# A nanobody against cytochrome c oxidase assembly factor 6 homolog

The target is the cytochrome c oxidase assembly factor 6 homolog from Bursaphelenchus.

Target sequence: MSSEVPETSLKTNRKECYRARDEYLNCMDENEGDEKKCRALMVQFKSKCPASWVPHFIRKHEFGKYKNKLVEEGVLSADEKYMGTKKV

Starting nanobody, numbered sequentially along its chain: DVQLQASGGGSVQAGGSLRLSCVASQNIDSFIALGWYRQVPGSQRERVALILGGSIYYAGSVEGRFTISRDNAKNSIYLQMNNLKPEDSAVYYCRADSFRAYWGQGTQVTVSS

A model of the two together, with the target as the first chain:
Amino acid sequence: MSSEVPETSLKTNRKECYRARDEYLNCMDENEGDEKKCRALMVQFKSKCPASWVPHFIRKHEFGKYKNKLVEEGVLSADEKYMGTKKV
Amino acid sequence: DVQLQASGGGSVQAGGSLRLSCVASQNIDSFIALGWYRQVPGSQRERVALILGGSIYYAGSVEGRFTISRDNAKNSIYLQMNNLKPEDSAVYYCRADSFRAYWGQGTQVTVSS
């Protein structure tokens, strides 16, 4: 079993992960979710980030976008956008 | 690609109840939002009920009468509609959201007075 400890610090790995994340997510947004057009960026995203972070970042990104849409439509107040249950 | 199959519509007298079902072709845990919308001819679709993350939202006109729920094991979402009124008559659509919206084909609900 290999036990090679990454030379990069946690901060260095995090920075490269965030860059790959943002490149992938921006590609998906620009291409309306066409995964084939963003496949190479998904490979980089998965290679630079811990495996459990990838689906988390995707879900968080889409959740934030959808909350913004609900605020624009008056369903969710600006204060409730980041937290909680809105009662209507 | 994601497919949604809505069913359960029909005709009912005012005050009655119906339960709509929507079956997804994939695990519904993968979506950011799941909801029900309705439309009468000549109008835009109106959001009726929404599951967003762990929160549930309703249109004011249906709150207290309609209940959205989900069954992850059956890849299904439901809309229980109680105390139906003629103004609830519409084609009802289920919707699932990720990077884009996916719509079911709709199911007609007709409430007669």
């Amino acid at each position: 079993m290999s036990s090679e400890v990454p030379e990069t610090s946690l901060k260095t790995n995090r920075k490269e992960c965030y860059r790959a994340r943002d490149e992938y997510l921006n590609c998906m947004d620009e291409n309306e979710g066409d995964e084939k057009k963003c496949r190479a960026l998904m490979v980089q995203f998965k290679s630079k980030c811990p495996a459990s972070w990838v689906p988390h970042f995707i879900r968080k990104h889409e959740f934030g976008k959808y909350k913004n849409k609900l605020v624009e439509e008056g369903v969710l107040s600006a204060d409730e956008k980041y937290m909680g249950t809105k009662k209507v | 690609d994601v497919q949604l199959q809505a069913s359960g519509g029909g005709s009912v007298q005012a005050g009655g109840s119906l339960r709509l079902s929507c079956v997804a072709s994939q695990n519904i845990d993968s979506f950011i939002a799941l909801g029900w919308y309705r439309q009468v001819p000549g109008s835009q679709r109106e959001r009726v009920a929404l599951i967003l993350g762990g929160s549930i939202y309703y249109a004011g006109s249906v709150e207290g009468r309609f209940t959205i729920s989900r069954d992850n094991a059956k890849n299904s979402i439901y809309l229980q509609m109680n105390n139906l009124k003629p103004e609830d008559s519409a084609v009802y659509y289920c919707r699932a959201d990720s990077f884009r919206a996916y719509w079911g084909q709709g199911t007609q609900v007709t409430v007669s007075s």

All structures and effects on binding are computational calls from a modelled interface, not measurements.

## CDR2 and CDR1

Should the nanobody variant with L50M and Y58M be considered a predicted downgrade from the starting design?

Yes, a downgrade. Neither design can be placed reliably on the target, so contacts cannot explain the effect of these CDR2 substitutions. The start remains the running best.

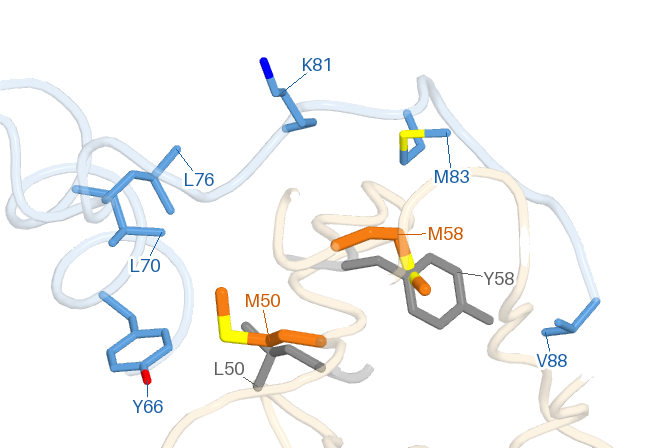
L50M and Y58M are shown with target Tyr66, Leu70 and Val88, with old side chains gray, new ones orange and target residues blue. Each close-up shows one of several predicted models, with close polar atoms joined by dashes; the text counts only contacts that most of the models share.

Does I32V leave predicted binding unchanged?

No, it goes up, and this variant becomes the running best. The nanobody now takes a well-defined position, with its CDR1 Val32 against target Glu62 and Phe63. Valine is one carbon smaller than isoleucine and may fit this helical surface more easily.

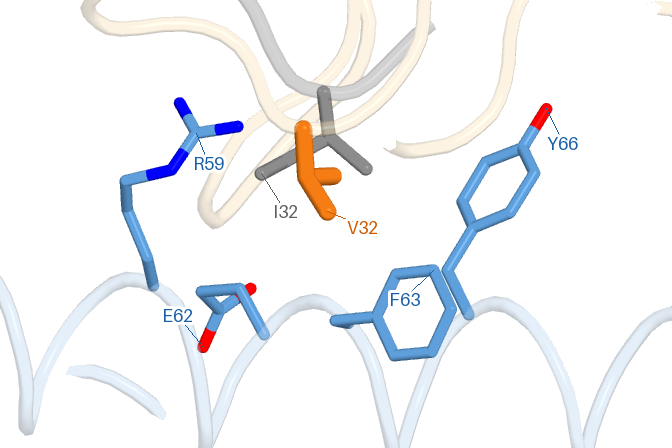
I32V is shown with target Glu62, Phe63 and Tyr66.

## CDR2 and CDR3 along the target helices

Where does L52F with F99W belong: predicted stronger binder, weaker binder, or no change?

Stronger binder, as modelled, and both substitutions carry forward. Binder Phe52 keeps the leucine's contacts with target Phe63, Tyr66 and Lys67 and adds Leu70. In CDR3, Trp99 still meets target Leu25, Met28, Gly33 and Glu62, trades Ile58 for Asp29 and His61, and gains a hydrogen bond to Glu62. Larger side chains plausibly cover more surface, though neither substitution can take sole credit.

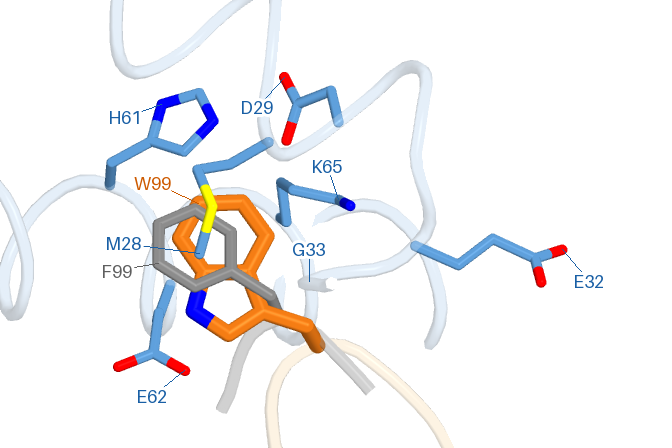
F99W is shown with target Met28, Asp29, His61 and Glu62.

## The CDR2 and CDR1 edges

Is predicted binding impaired by G54L with S55Y?

No, it is preserved, and the running best stays. Binder Gly54 only grazes target Lys86, whereas Leu54 rests on Gly84. Binder Tyr55 exchanges the serine's contacts with target Thr85 and Lys86 for Leu76, Tyr82 and a hydrogen bond to the Val75 backbone. Elsewhere, binder Asp97 gains a hydrogen bond while Leu50 and Tyr57 lose packing, so gains and losses may cancel.

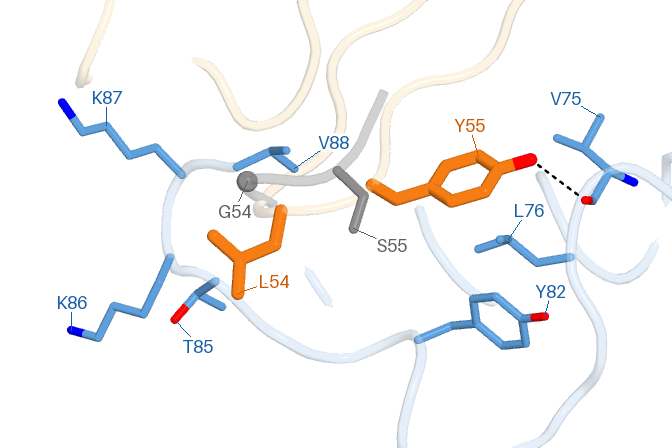
G54L and S55Y are shown with target Val75, Leu76, Tyr82 and Lys86.

Should S30D with Y57Q be considered a predicted gain-of-binding variant?

No, it is expected to lose binding and is dropped. The backbone of binder Ser30 hydrogen-bonds to target Arg59, and binder Tyr57 lies against target Leu76, but neither replacement keeps a lasting contact. The salt bridge from binder Arg47 to target Glu73 also disappears. Glutamine may be a poor stand-in for a ring beside leucine.

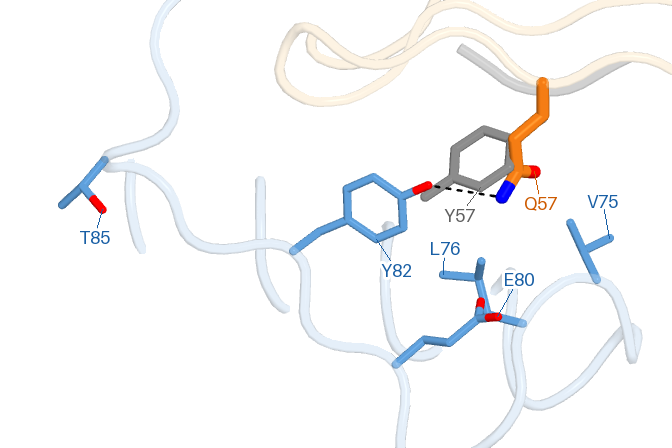
Y57Q is shown with target Val75, Leu76 and Tyr82.

Is the combination of D29S, S30R, G53E and I56P a predicted upgrade over the running best?

Yes, an upgrade, and all four carry forward. Where binder Gly53 only brushes target Phe63, Glu53 packs against it and forms a salt bridge with Lys67. Binder Ser29 retains a backbone hydrogen bond to target Arg59, while position 30 loses its own. Binder Pro56 makes only a faint new contact with target Lys86, and binder Asp97 gains a hydrogen bond to target Tyr66. Filling out position 53 is a plausible cause, but it is not isolated.

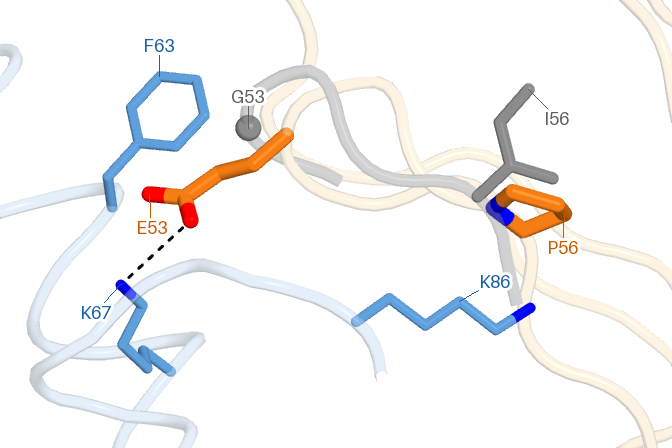
G53E and I56P are shown with target Phe63, Lys67 and Lys86.

## The face around target Phe63 and Tyr66

Should F52L with S55L count as a predicted downgrade from the running best?

Yes, a downgrade, so neither is kept. Back as leucine, binder residue 52 holds target Phe63 and Tyr66 but no longer reaches Lys67 or Leu70. Binder Leu55 adds only a light touch on target Gly84. The shorter reach at 52 probably contributes.

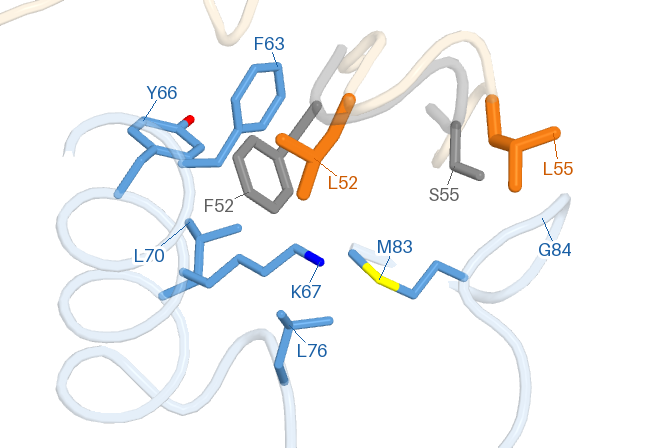
F52L and S55L are shown with target Phe63, Tyr66, Leu70 and Gly84.

Does V32G leave computed binding unchanged?

No, it falls sharply, and valine stays. Binder Val32 nestles against target Glu62, Phe63 and Tyr66, while glycine scarcely reaches the two rings. The nanobody shifts, parting its Phe52 from target Phe63 and its Glu53 from target Lys67. Since valine beats both isoleucine and glycine, the site seems to need a hydrophobic side chain of closely matched size.

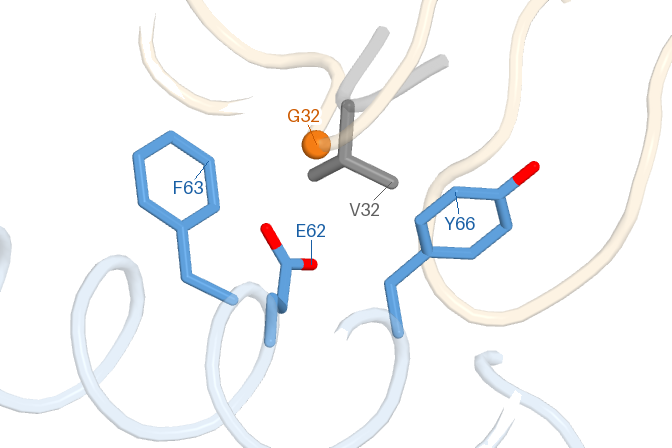
V32G is shown with target Glu62, Phe63 and Tyr66.

Which bin does F52D fall into: predicted stronger binder, weaker binder, or no change?

A much weaker binder by prediction, and it is discarded. Binder Phe52 spans target Phe63, Tyr66, Lys67 and Leu70, but aspartate keeps only Phe63. The nanobody moves, and its Leu50 and Tyr57 lose packing too. A short, charged side chain probably covers this largely nonpolar patch poorly and is costly to shield from water.

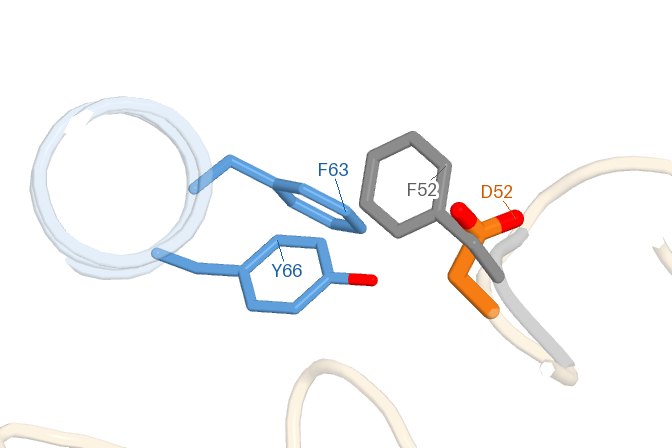
F52D is shown with target Phe63 and Tyr66, with the old binder laid onto the new pose.

Is modelled binding impaired by F52E with Y57I?

Yes, severely, and the running best stands. Binder Glu52 touches target Phe63 and hydrogen-bonds to Tyr66 but gives up Lys67 and Leu70. Binder Ile57 loses the tyrosine's hold on target Val75 and Leu76, and the nanobody shifts. The new polar contact apparently cannot make up for the missing rings.

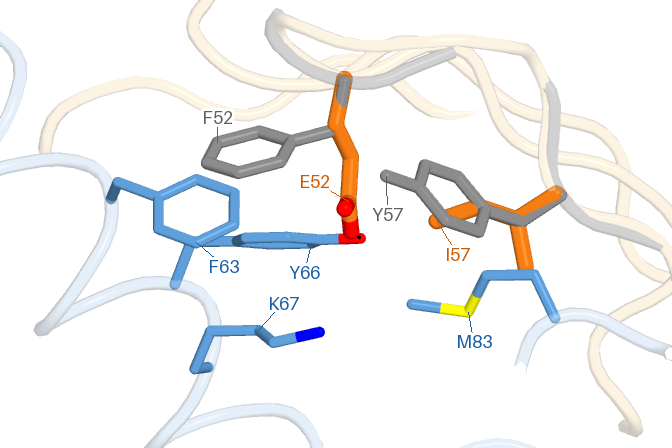
F52E and Y57I are shown with target Phe63, Tyr66, Lys67 and Met83, with the old binder laid onto the new pose.

Should R30V with F52V be considered a predicted gain-of-binding variant?

No, it is expected to lose a great deal of binding and is set aside. Binder residue 30 only skims target Arg59 either way, but binder Val52 retains just target Tyr66 from the phenylalanine's partners. This suggests that position 52 needs reach as well as hydrophobicity.

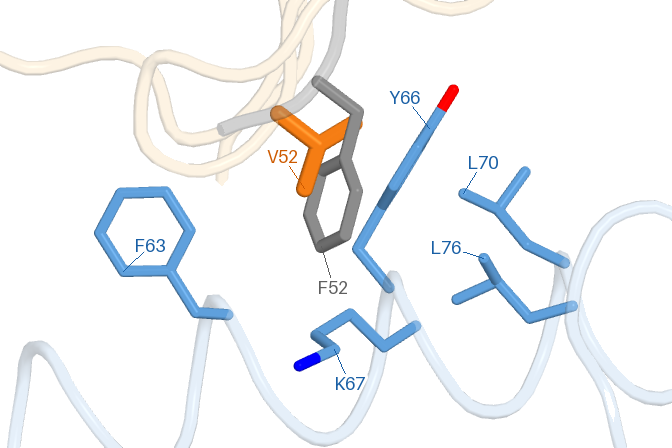
F52V is shown with target Phe63, Tyr66, Lys67 and Leu70.

Is E53I with D97F an upgrade over the running best for predicted binding?

Yes, an upgrade, and both carry forward. Binder Ile53 stays against target Phe63 without the salt bridge to Lys67, so that bridge appears dispensable. Binder Phe97 keeps the packing on target Tyr66 but loses the aspartate's hydrogen bond. Binder Arg95 now bonds to that tyrosine, and binder Ser98 to target Glu62. Nonpolar side chains may suit these aromatic neighbours better than acids do, though the two effects cannot be separated.

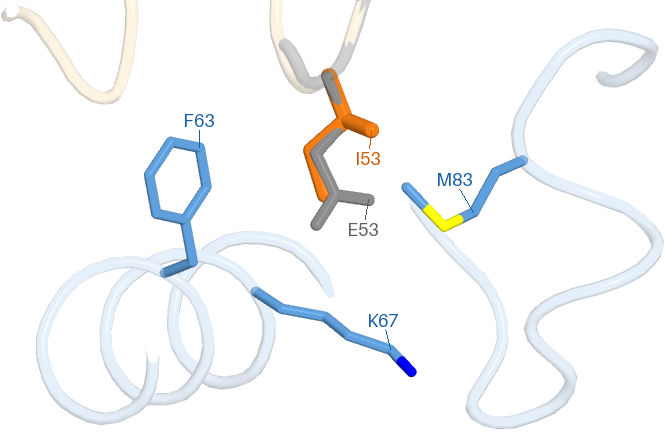
E53I is shown with target Phe63, Lys67 and Met83.

## The CDR2 and CDR3 contact patches

Should Y58Q with R100T be regarded as a predicted downgrade?

Yes, a large one, and neither is kept. Binder Tyr58 and Arg100 only brush target Val88 and Glu32, respectively. Their replacements rest on target Val88 and graze Lys69. The nanobody repositions, separating its Val32, Arg47 and Leu50 from target Tyr66, Glu73 and Leu70. That wider disruption may matter more than the local changes.

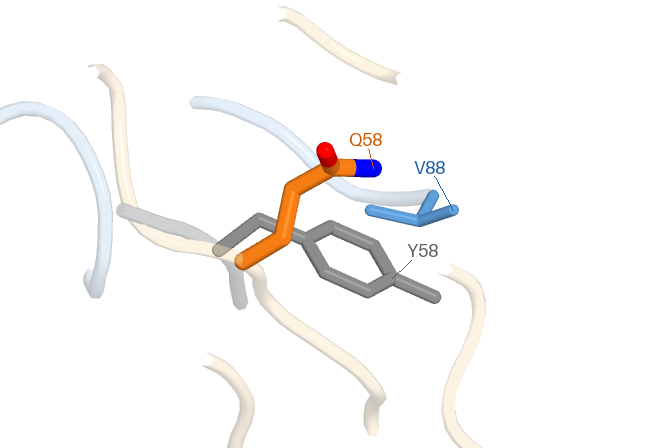
Y58Q is shown with target Val88, with the old binder laid onto the new pose.

Do L50V and Y57V together leave predicted binding unchanged?

No, it drops steeply, and the running best holds. Binder Val50 loses the leucine's contact with target Leu70 and hardly reaches Tyr66. Binder Val57 keeps target Val75 but loses Leu76 and Met83. The valines are probably too short to cover this hydrophobic surface.

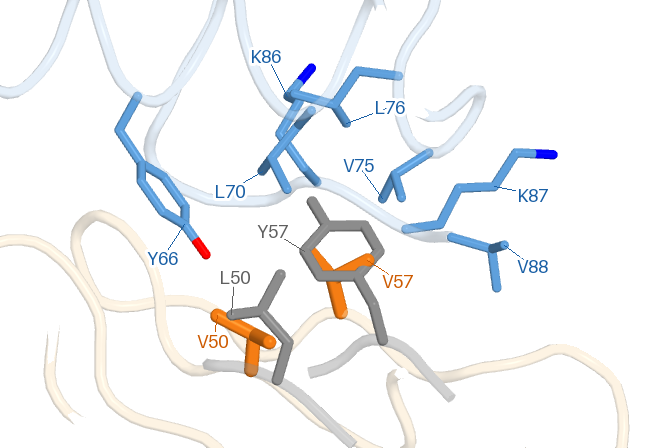
L50V and Y57V are shown with target Tyr66, Leu70, Val75 and Leu76.

How does F97E with W99F sort: predicted stronger binder, weaker binder, or no change?

A far weaker binder, as computed, so it is dropped. Binder Glu97 still meets target Tyr66 and adds a salt bridge to Lys69. Binder Phe99 picks up target Ile58 but loses Leu25, Asp29 and His61. Lacking the indole NH, it bonds to target Glu62 only through its backbone. Binder Arg95 and Ser98 also lose their hydrogen bonds, and together these losses seem to outweigh the new charge pair.

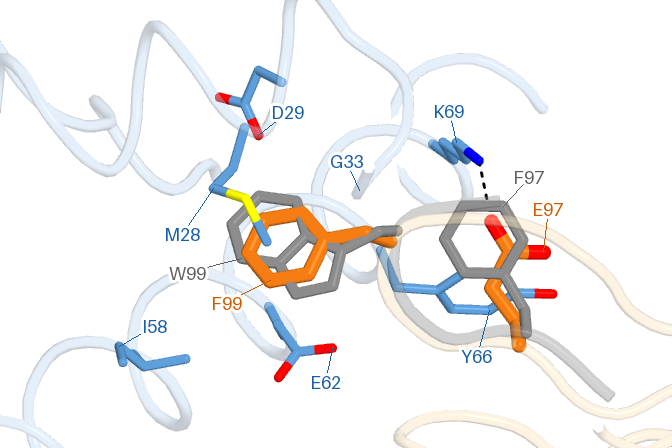
F97E and W99F are shown with target Met28, Glu62, Tyr66 and Lys69.

Is predicted binding impaired by F31L with F52Y?

Yes, greatly, and the variant is rejected. In the running best, binder Phe31 just grazes target Phe63, while binder Phe52 sits among target Tyr66, Lys67, Leu70, Leu76 and Met83. The variant has no reliable placement to compare. An added hydroxyl might be unwelcome in that pocket, but F31L could also be responsible.

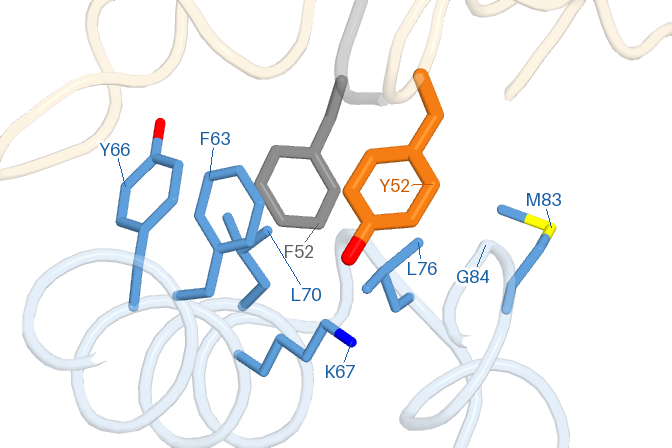
F52Y is shown with target Tyr66, Lys67, Leu70, Leu76 and Met83.

Should R100A be considered a predicted gain-of-binding variant?

No, it is expected to lose much of its binding, so arginine stays. Binder residue 100 makes only glancing contact with target Glu32 before and after, and the contacts do not explain the loss.

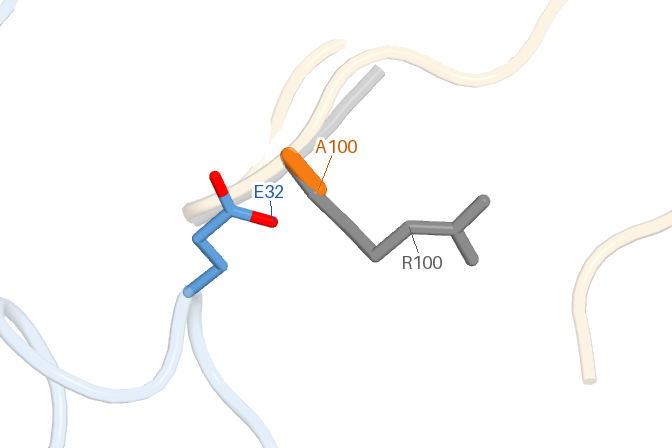
R100A is shown with target Glu32.

## The whole interface

The best design is the variant that introduces E53I and D97F. It is predicted to bind far better than the start, with a confidently modelled interface, and differs from the start by D29S, S30R, I32V, L52F, G53I, I56P, D97F and F99W.

Final sequence: DVQLQASGGGSVQAGGSLRLSCVASQNISRFVALGWYRQVPGSQRERVALIFIGSPYYAGSVEGRFTISRDNAKNSIYLQMNNLKPEDSAVYYCRAFSWRAYWGQGTQVTVSS

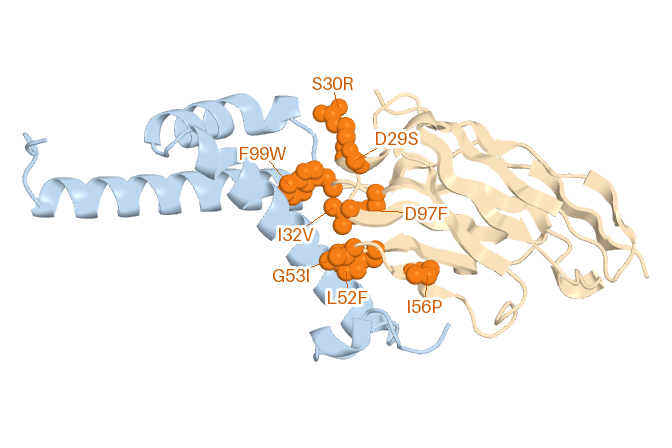
The final complex is shown with the target pale blue, the binder pale orange and side chains that differ from the start as orange spheres.

The predictions favor nonpolar coverage of the target helix bearing Phe63, Tyr66 and Leu70. On the binder, that means a compact valine at 32 and phenylalanine at 52, supported by Leu50, Ile53 and Phe97. They also favor binder Tyr57 against target Val75, Leu76 and Met83, and binder Trp99 across target Leu25, Met28 and His61 with hydrogen bonds to Glu62. Binder Arg47, Arg95 and Ser98 add polar links to target Glu73, Tyr66 and Glu62, respectively. Among these positions, only 32 and 52 are tested by single substitutions.

The predictions disfavor glycine at binder position 32, acidic or smaller side chains at 52, and the combinations that shrink 50, 57 or 99. Tyrosine at 52 is suspect too, and a new salt bridge does not appear to repay lost packing. They also favor keeping binder Arg100, despite how little it touches the target.